Mutating a minibinder against a gammaproteobacterial cytoplasmic protein

The target is a cytoplasmic protein from Gammaproteobacteria, or possibly one domain of it: MDIPYQAIPKETLSNMIEEFVTRDGTDYGECELSLEEKVVQVMSLLKQGKAAIQYDESMEICEIVLLT

The starting minibinder has 79 residues: SPNFSAEQLRRVRNMAKILASQMRKLARRIPGPDAALRKLRREFVDRFRKVHGEDLARLYERKAQEALEEVEEEVRRAQ

Modelled complex:
């Protein structure tokens, strides 16, 4: 179920995005993006509708998911 | 008094679940989290009001208070 990211306080949203980019385990060996640059990128994807925040009821956690 | 749509009620419910999830995460990271939990509830309610308006925010505030009380009880039981 989709959660409007606009309703999440900005600091909380930033923290959720930071956890997503670090926990996702993405290997940046070929990329020079800093943590802050990755956060800005994910924020842009949310704004474009290319990512969403979804609540996993079984785990009772919020997850950022990339939409194709 | 406003009759809220099913979509508005879903927004309230979902945002209360997000708040509770964030509260539990915060409670695991710091000792004595009560003040931080109340601050988080306030921030979520204030943001919700700006995005969705006063009437729906009054309902959300009640749900956010319920979430806070639930998490505070969980913290007490874990001590």

All structures and effects on binding described here are computed, and none has been tested at the bench.

The first trial makes H52F in the binder's second helix, where the histidine only grazes target A7. The mutation is predicted to be helpful, and this design becomes the parent for what follows. F52 rests against target P4 and A7, and binder I18 picks up target Y55. A nonpolar ring probably suits the proline and alanine better than histidine does.

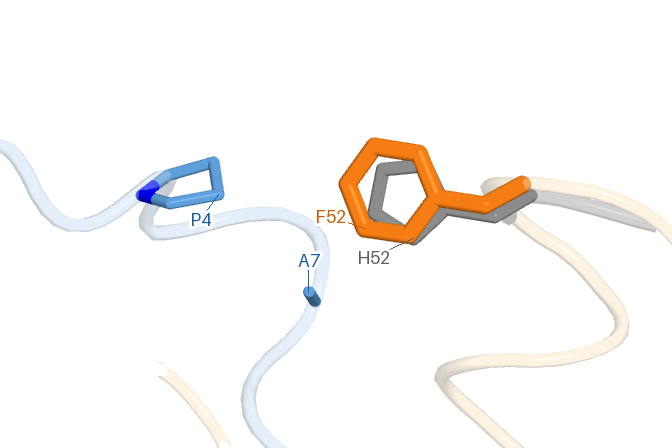
H52F beside target P4 and A7, with the old side chain in gray, the new one in orange and target residues in blue. The close-ups each come from a single predicted structure, whose polar contacts are dashed; the discussion ignores those that don't recur across predictions.

Next comes E43I in the same helix, where the glutamate lies against target P9 and near the like charge of target E11. The change is predicted to be harmful, so it is dropped. I43 still meets P9, but binder I18 loses target Y55 and binder Q22 loses target M16. Those losses may outweigh any relief from charge repulsion.

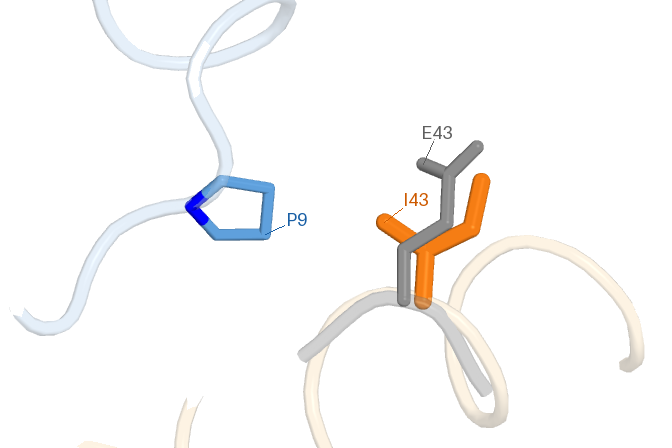
E43I beside target P9.

M15E alters a first-helix methionine that sits against target A7 and I8. It is predicted to be very harmful, and the parent stands. The binder can no longer be placed reliably on the target, plausibly because burying a carboxylate against nonpolar side chains is costly.

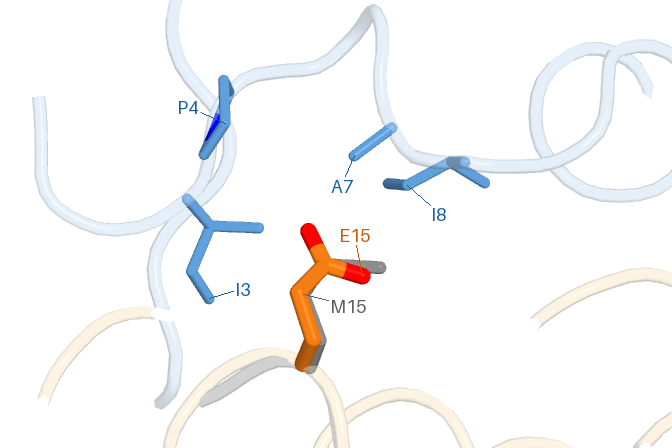
M15E with target I3, P4, A7 and I8.

K17L replaces a first-helix lysine that leans on target Y55 and forms a salt bridge with target E57. The prediction is that this is harmless but no improvement, so lysine stays. L17 touches target M1 and Y55, and binder M15 gains target P4, while binder I18 loses Y55. The new nonpolar contacts may roughly repay the lost salt bridge.

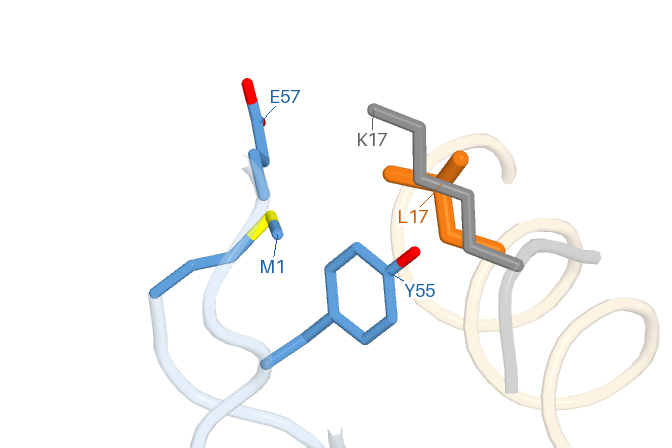
K17L near target M1, Y55 and E57.

In the second helix, R47K changes an arginine that hydrogen-bonds to the backbone of target Q6 and covers target A7 and P9. It is predicted to make little difference and is not kept. K47 retains the A7 and P9 contacts without the hydrogen bond, which suggests that this bond is dispensable.

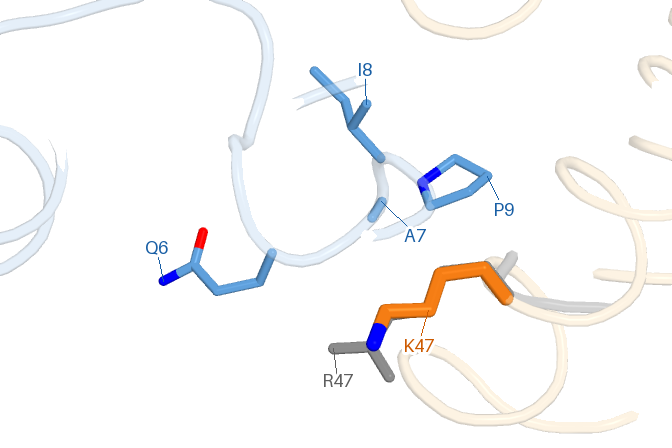
R47K alongside target Q6, A7, I8 and P9.

F44K swaps out the second-helix ring that contacts target P9 and T12. The predicted effect is severely harmful, and phenylalanine stays. No trustworthy bound arrangement emerges, so there are no new contacts to read. Most likely this spot needs a nonpolar surface and cannot accommodate a charge.

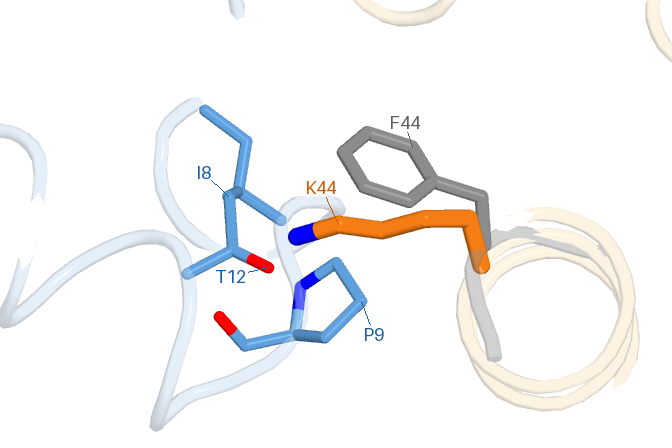
F44K laid onto the parent's pose, with target I8, P9 and T12.

I18Y/Q22W changes two first-helix residues: I18 touches target I3, Y55 and C62, and Q22 touches target T12 and M16. Together they are predicted to be harmful, and neither is kept. Y18 trades Y55 for target I8 and M16, while W22 adds target N15. The rings reach more of the target but may be too bulky to seat well, and either could be responsible.

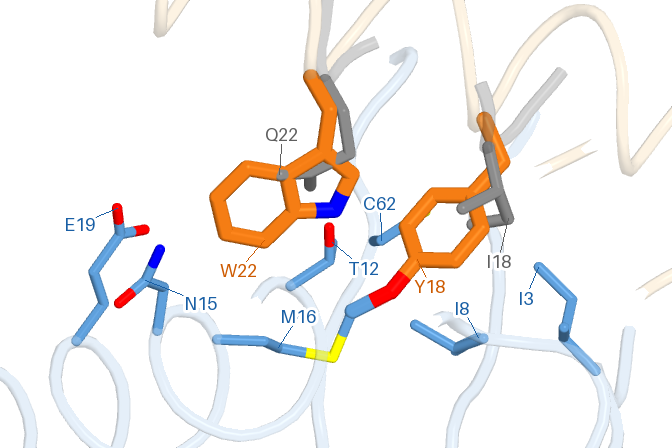
I18Y/Q22W among target I3, I8, T12, N15, M16, E19 and C62.

F44I/V51L, in the second helix, replaces the ring on target P9 and T12 and a valine that just brushes target Q6 and A7. The pair is predicted to be harmless, with no gain to carry forward. I44 keeps only P9, while L51 settles against Q6 and A7. A loss and a gain may be cancelling, and in this pairing at least, position 44 need not be aromatic.

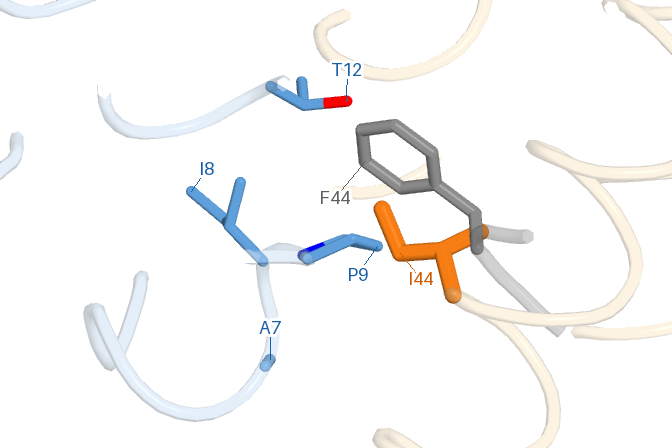
F44I with target A7, I8, P9 and T12.

K17F/E43L removes the lysine that meets target Y55 and E57, along with the glutamate on target P9. This combination is predicted to be harmful and is set aside. F17 contacts target M1 and Y55 without a salt bridge, and L43 hardly reaches P9. The earlier single mutations make position 43 the likelier culprit, though this trial cannot separate the two.

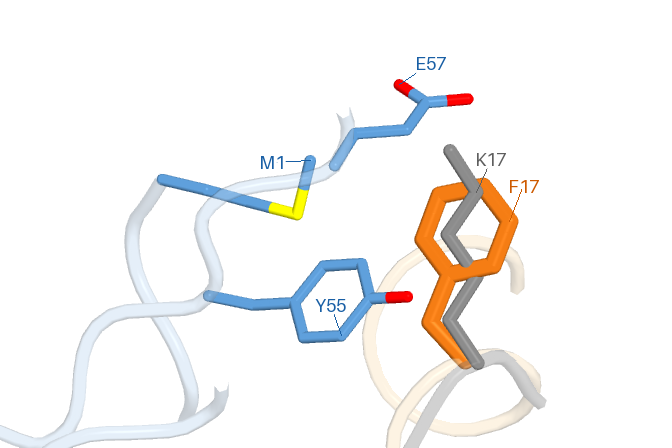
K17F beside target M1, Y55 and E57.

R11M/R47Q exchanges an arginine in each helix. Binder R11 has no lasting contact with the target, whereas R47 engages target Q6, A7 and P9. The pair is predicted to be very helpful and joins H52F in the new parent. M11 lies against target M1 and I3, and Q47 preserves the arginine's contacts, including the backbone hydrogen bond. Target E57 also gains a salt bridge from binder R10 and a hydrogen bond from binder N14, although binder F52 leaves target A7. Better coverage of the target's N-terminus is an attractive explanation, but the credit belongs to the two mutations together.

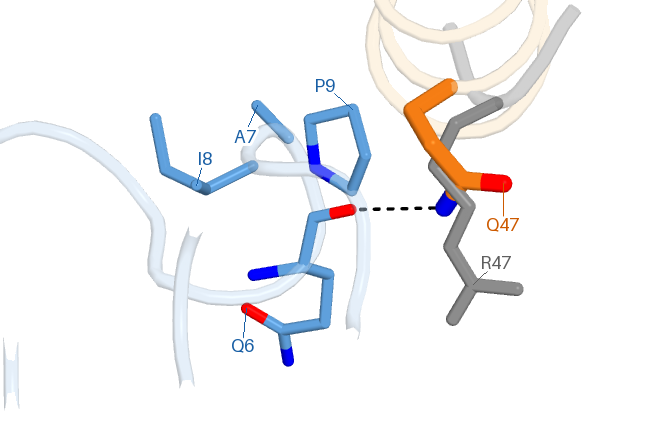
R47Q alongside target Q6, A7, I8 and P9.

E7P/F48M involves two marginal residues, with E7 in the first helix skimming target M1 and F48 in the second skimming target A7. The result is predicted to be harmful, leaving the parent unchanged. P7 makes no stable contact, and M48 remains marginal. Binder M11 loses target M1 and I3, and the salt bridge to target E57 passes from binder R10 to K17. Proline may disturb the start of the helix, though M48 could also contribute.

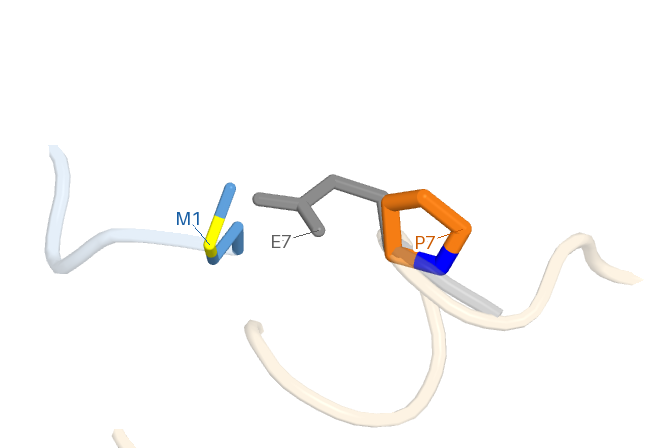
E7P near target M1, with the parent laid onto the new pose.

M11V shortens the binder side chain that reaches target M1 and I3. This is predicted to be strongly harmful, so methionine stays. V11 finds no steady partner, and the polar links from binder R10 and N14 to target E57 disappear. Valine is presumably too short to span the gap, and its branching is also less favorable in a helix.

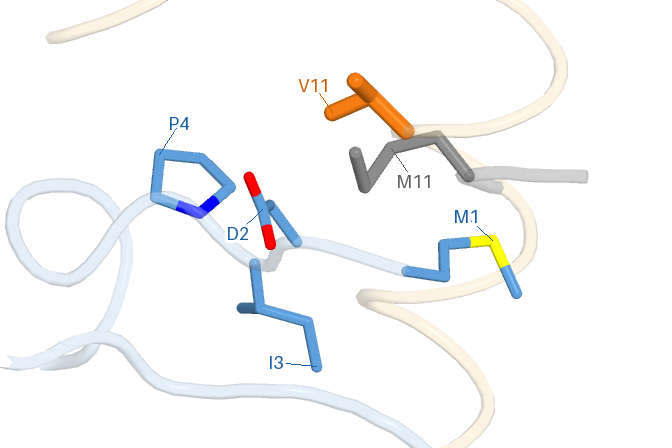
M11V with target M1, D2, I3 and P4.

M15A trims the binder methionine that now contacts target I3, A7 and I8. The mutation is predicted to do great harm and is discarded. A15 makes no persistent contact, and binder R10 lets go of target M1 and E57. Taken with M15E, this suggests that the site needs nonpolar bulk, and that being uncharged is not enough.

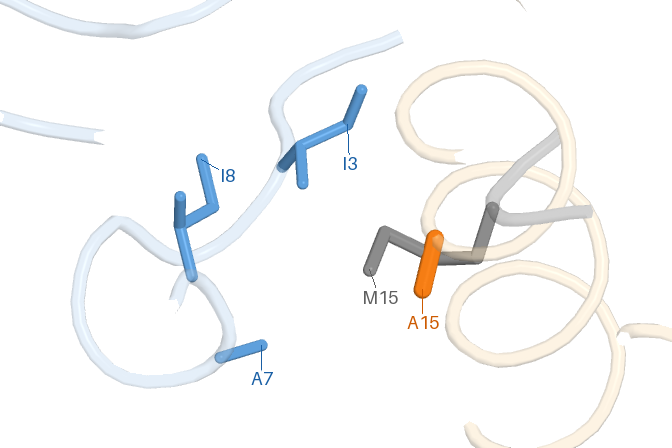
M15A facing target I3, A7 and I8.

In R13Q/L40F, the first-helix arginine has only a glancing contact with target E57, as does the second-helix leucine with target T12. The pair is predicted to be very harmful, and the parent holds. Neither new residue stays in touch with the target, while binder M11 disengages and binder R10 loses its salt bridge. The faint original contacts do not explain so large an effect.

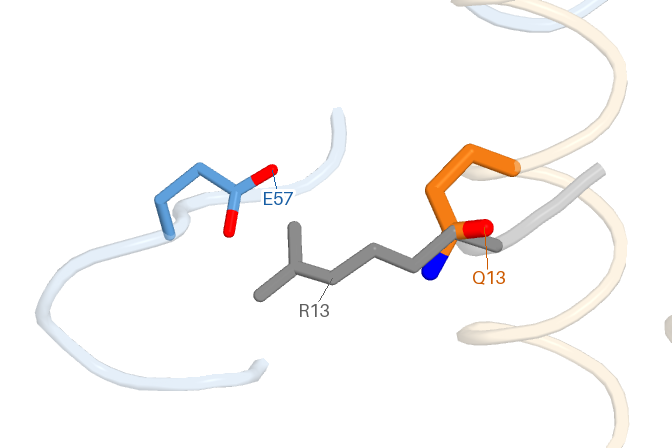
R13Q near target E57.

V51Q changes a second-helix valine that, in this parent, nestles against target P4, Q6 and A7. Glutamine is predicted to be harmful here and is not adopted. It retains only Q6, probably because a flexible polar side chain is a poor partner for proline and alanine.

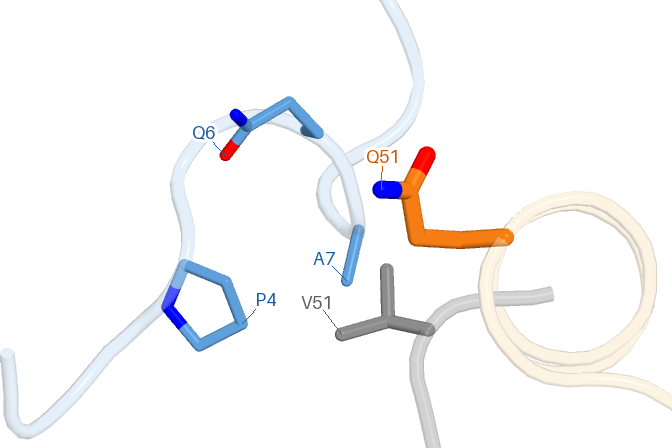
V51Q beside target P4, Q6 and A7.

K25P/L40Q replaces the first-helix lysine that pairs with target E19 and the leucine at the fringe of target T12. The prediction is a strongly harmful effect, and both mutations are dropped. P25 has no salt bridge, Q40 stays peripheral, and binder M11 comes away from target M1 and I3. Proline within a helix removes a backbone hydrogen bond, so distortion may compound the lost charge pair, although Q40 cannot be cleared.

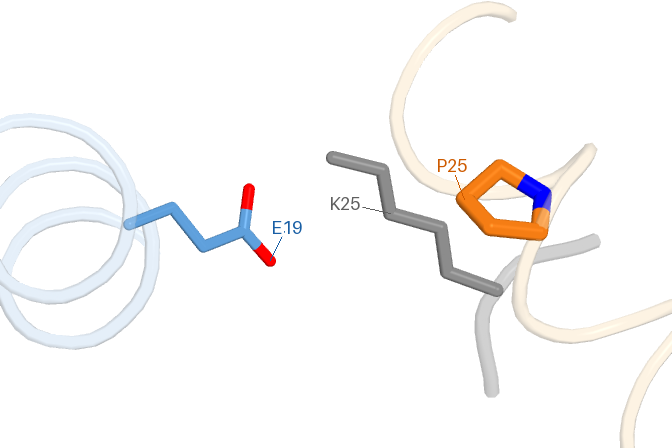
K25P opposite target E19.

M11I/I18L alters the binder methionine on target M1 and I3 and the isoleucine on target I3, Y55 and C62. These are jointly predicted to be harmful, so the parent is retained. I11 merely grazes target P4, and L18 gives up Y55 for target I8 and M16. Both echo earlier trials: a branched residue at 11 seems to lack reach, and leucine at 18 shifts its contacts as tyrosine does.

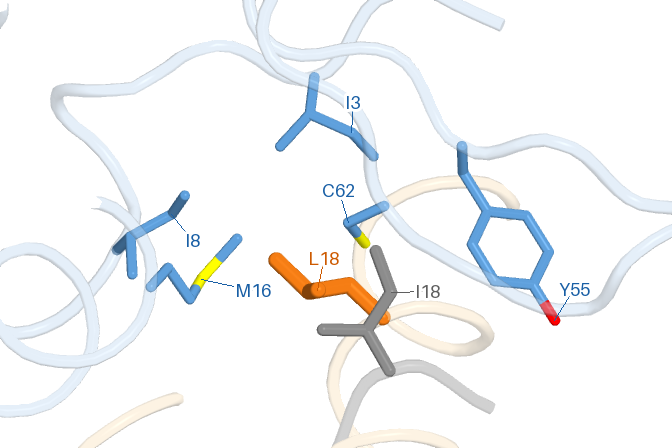
I18L among target I3, I8, M16, Y55 and C62.

F52V shrinks the second-helix residue resting on target P4. It is predicted to be harmful, and the ring is kept. V52 has no sustained contact, and binder M11 and the R10 salt bridge also come loose. Together with H52F, this suggests that position 52 needs both size and nonpolar character.

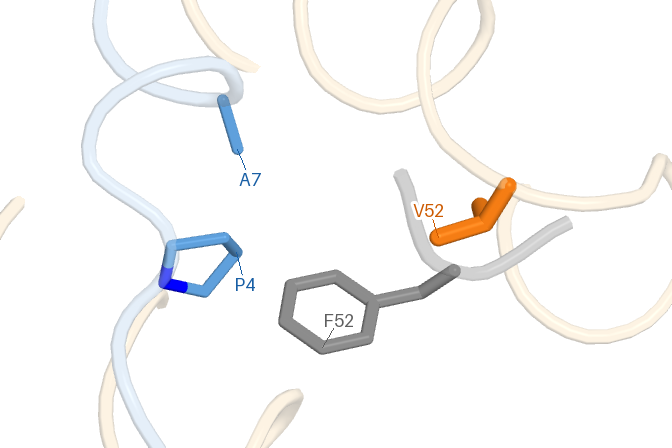
F52V beside target P4 and A7.

The best design overall carries R11M/R47Q/H52F. It is predicted to bind far better than the starting design, with a confidently modeled interface.

Its sequence is: SPNFSAEQLRMVRNMAKILASQMRKLARRIPGPDAALRKLRREFVDQFRKVFGEDLARLYERKAQEALEEVEEEVRRAQ

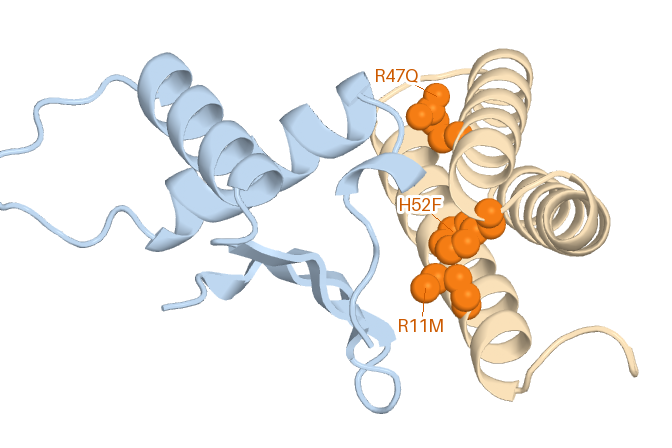
The final complex, with the target in pale blue, the binder in pale orange and the R11M/R47Q/H52F side chains as orange spheres.

The predictions favor a binder that covers the target's N-terminal stretch with nonpolar side chains of sufficient reach. On the first helix, that means methionines at 11 and 15 over target M1, I3, A7 and I8, and isoleucine at 18 against target I3, Y55 and C62. On the second, it means a hydrophobic residue at 44 on target P9, an aliphatic one at 51 by target Q6 and A7, and phenylalanine at 52 on target P4. Around this core, the favored design pairs binder R10 and N14 with target E57, and binder K25 with target E19. Glutamine at 47 keeps the hydrogen bond to the target backbone, although in the earlier parent lysine is tolerated there, as is leucine at 17.

The predictions argue against glutamate at binder position 15 or lysine at 44, shorter side chains at 11, 15 or 52, glutamine at 51, and an aliphatic replacement for E43. Prolines in the first helix and large aromatics at 18 and 22 also look unfavorable, though that evidence comes only from paired mutations.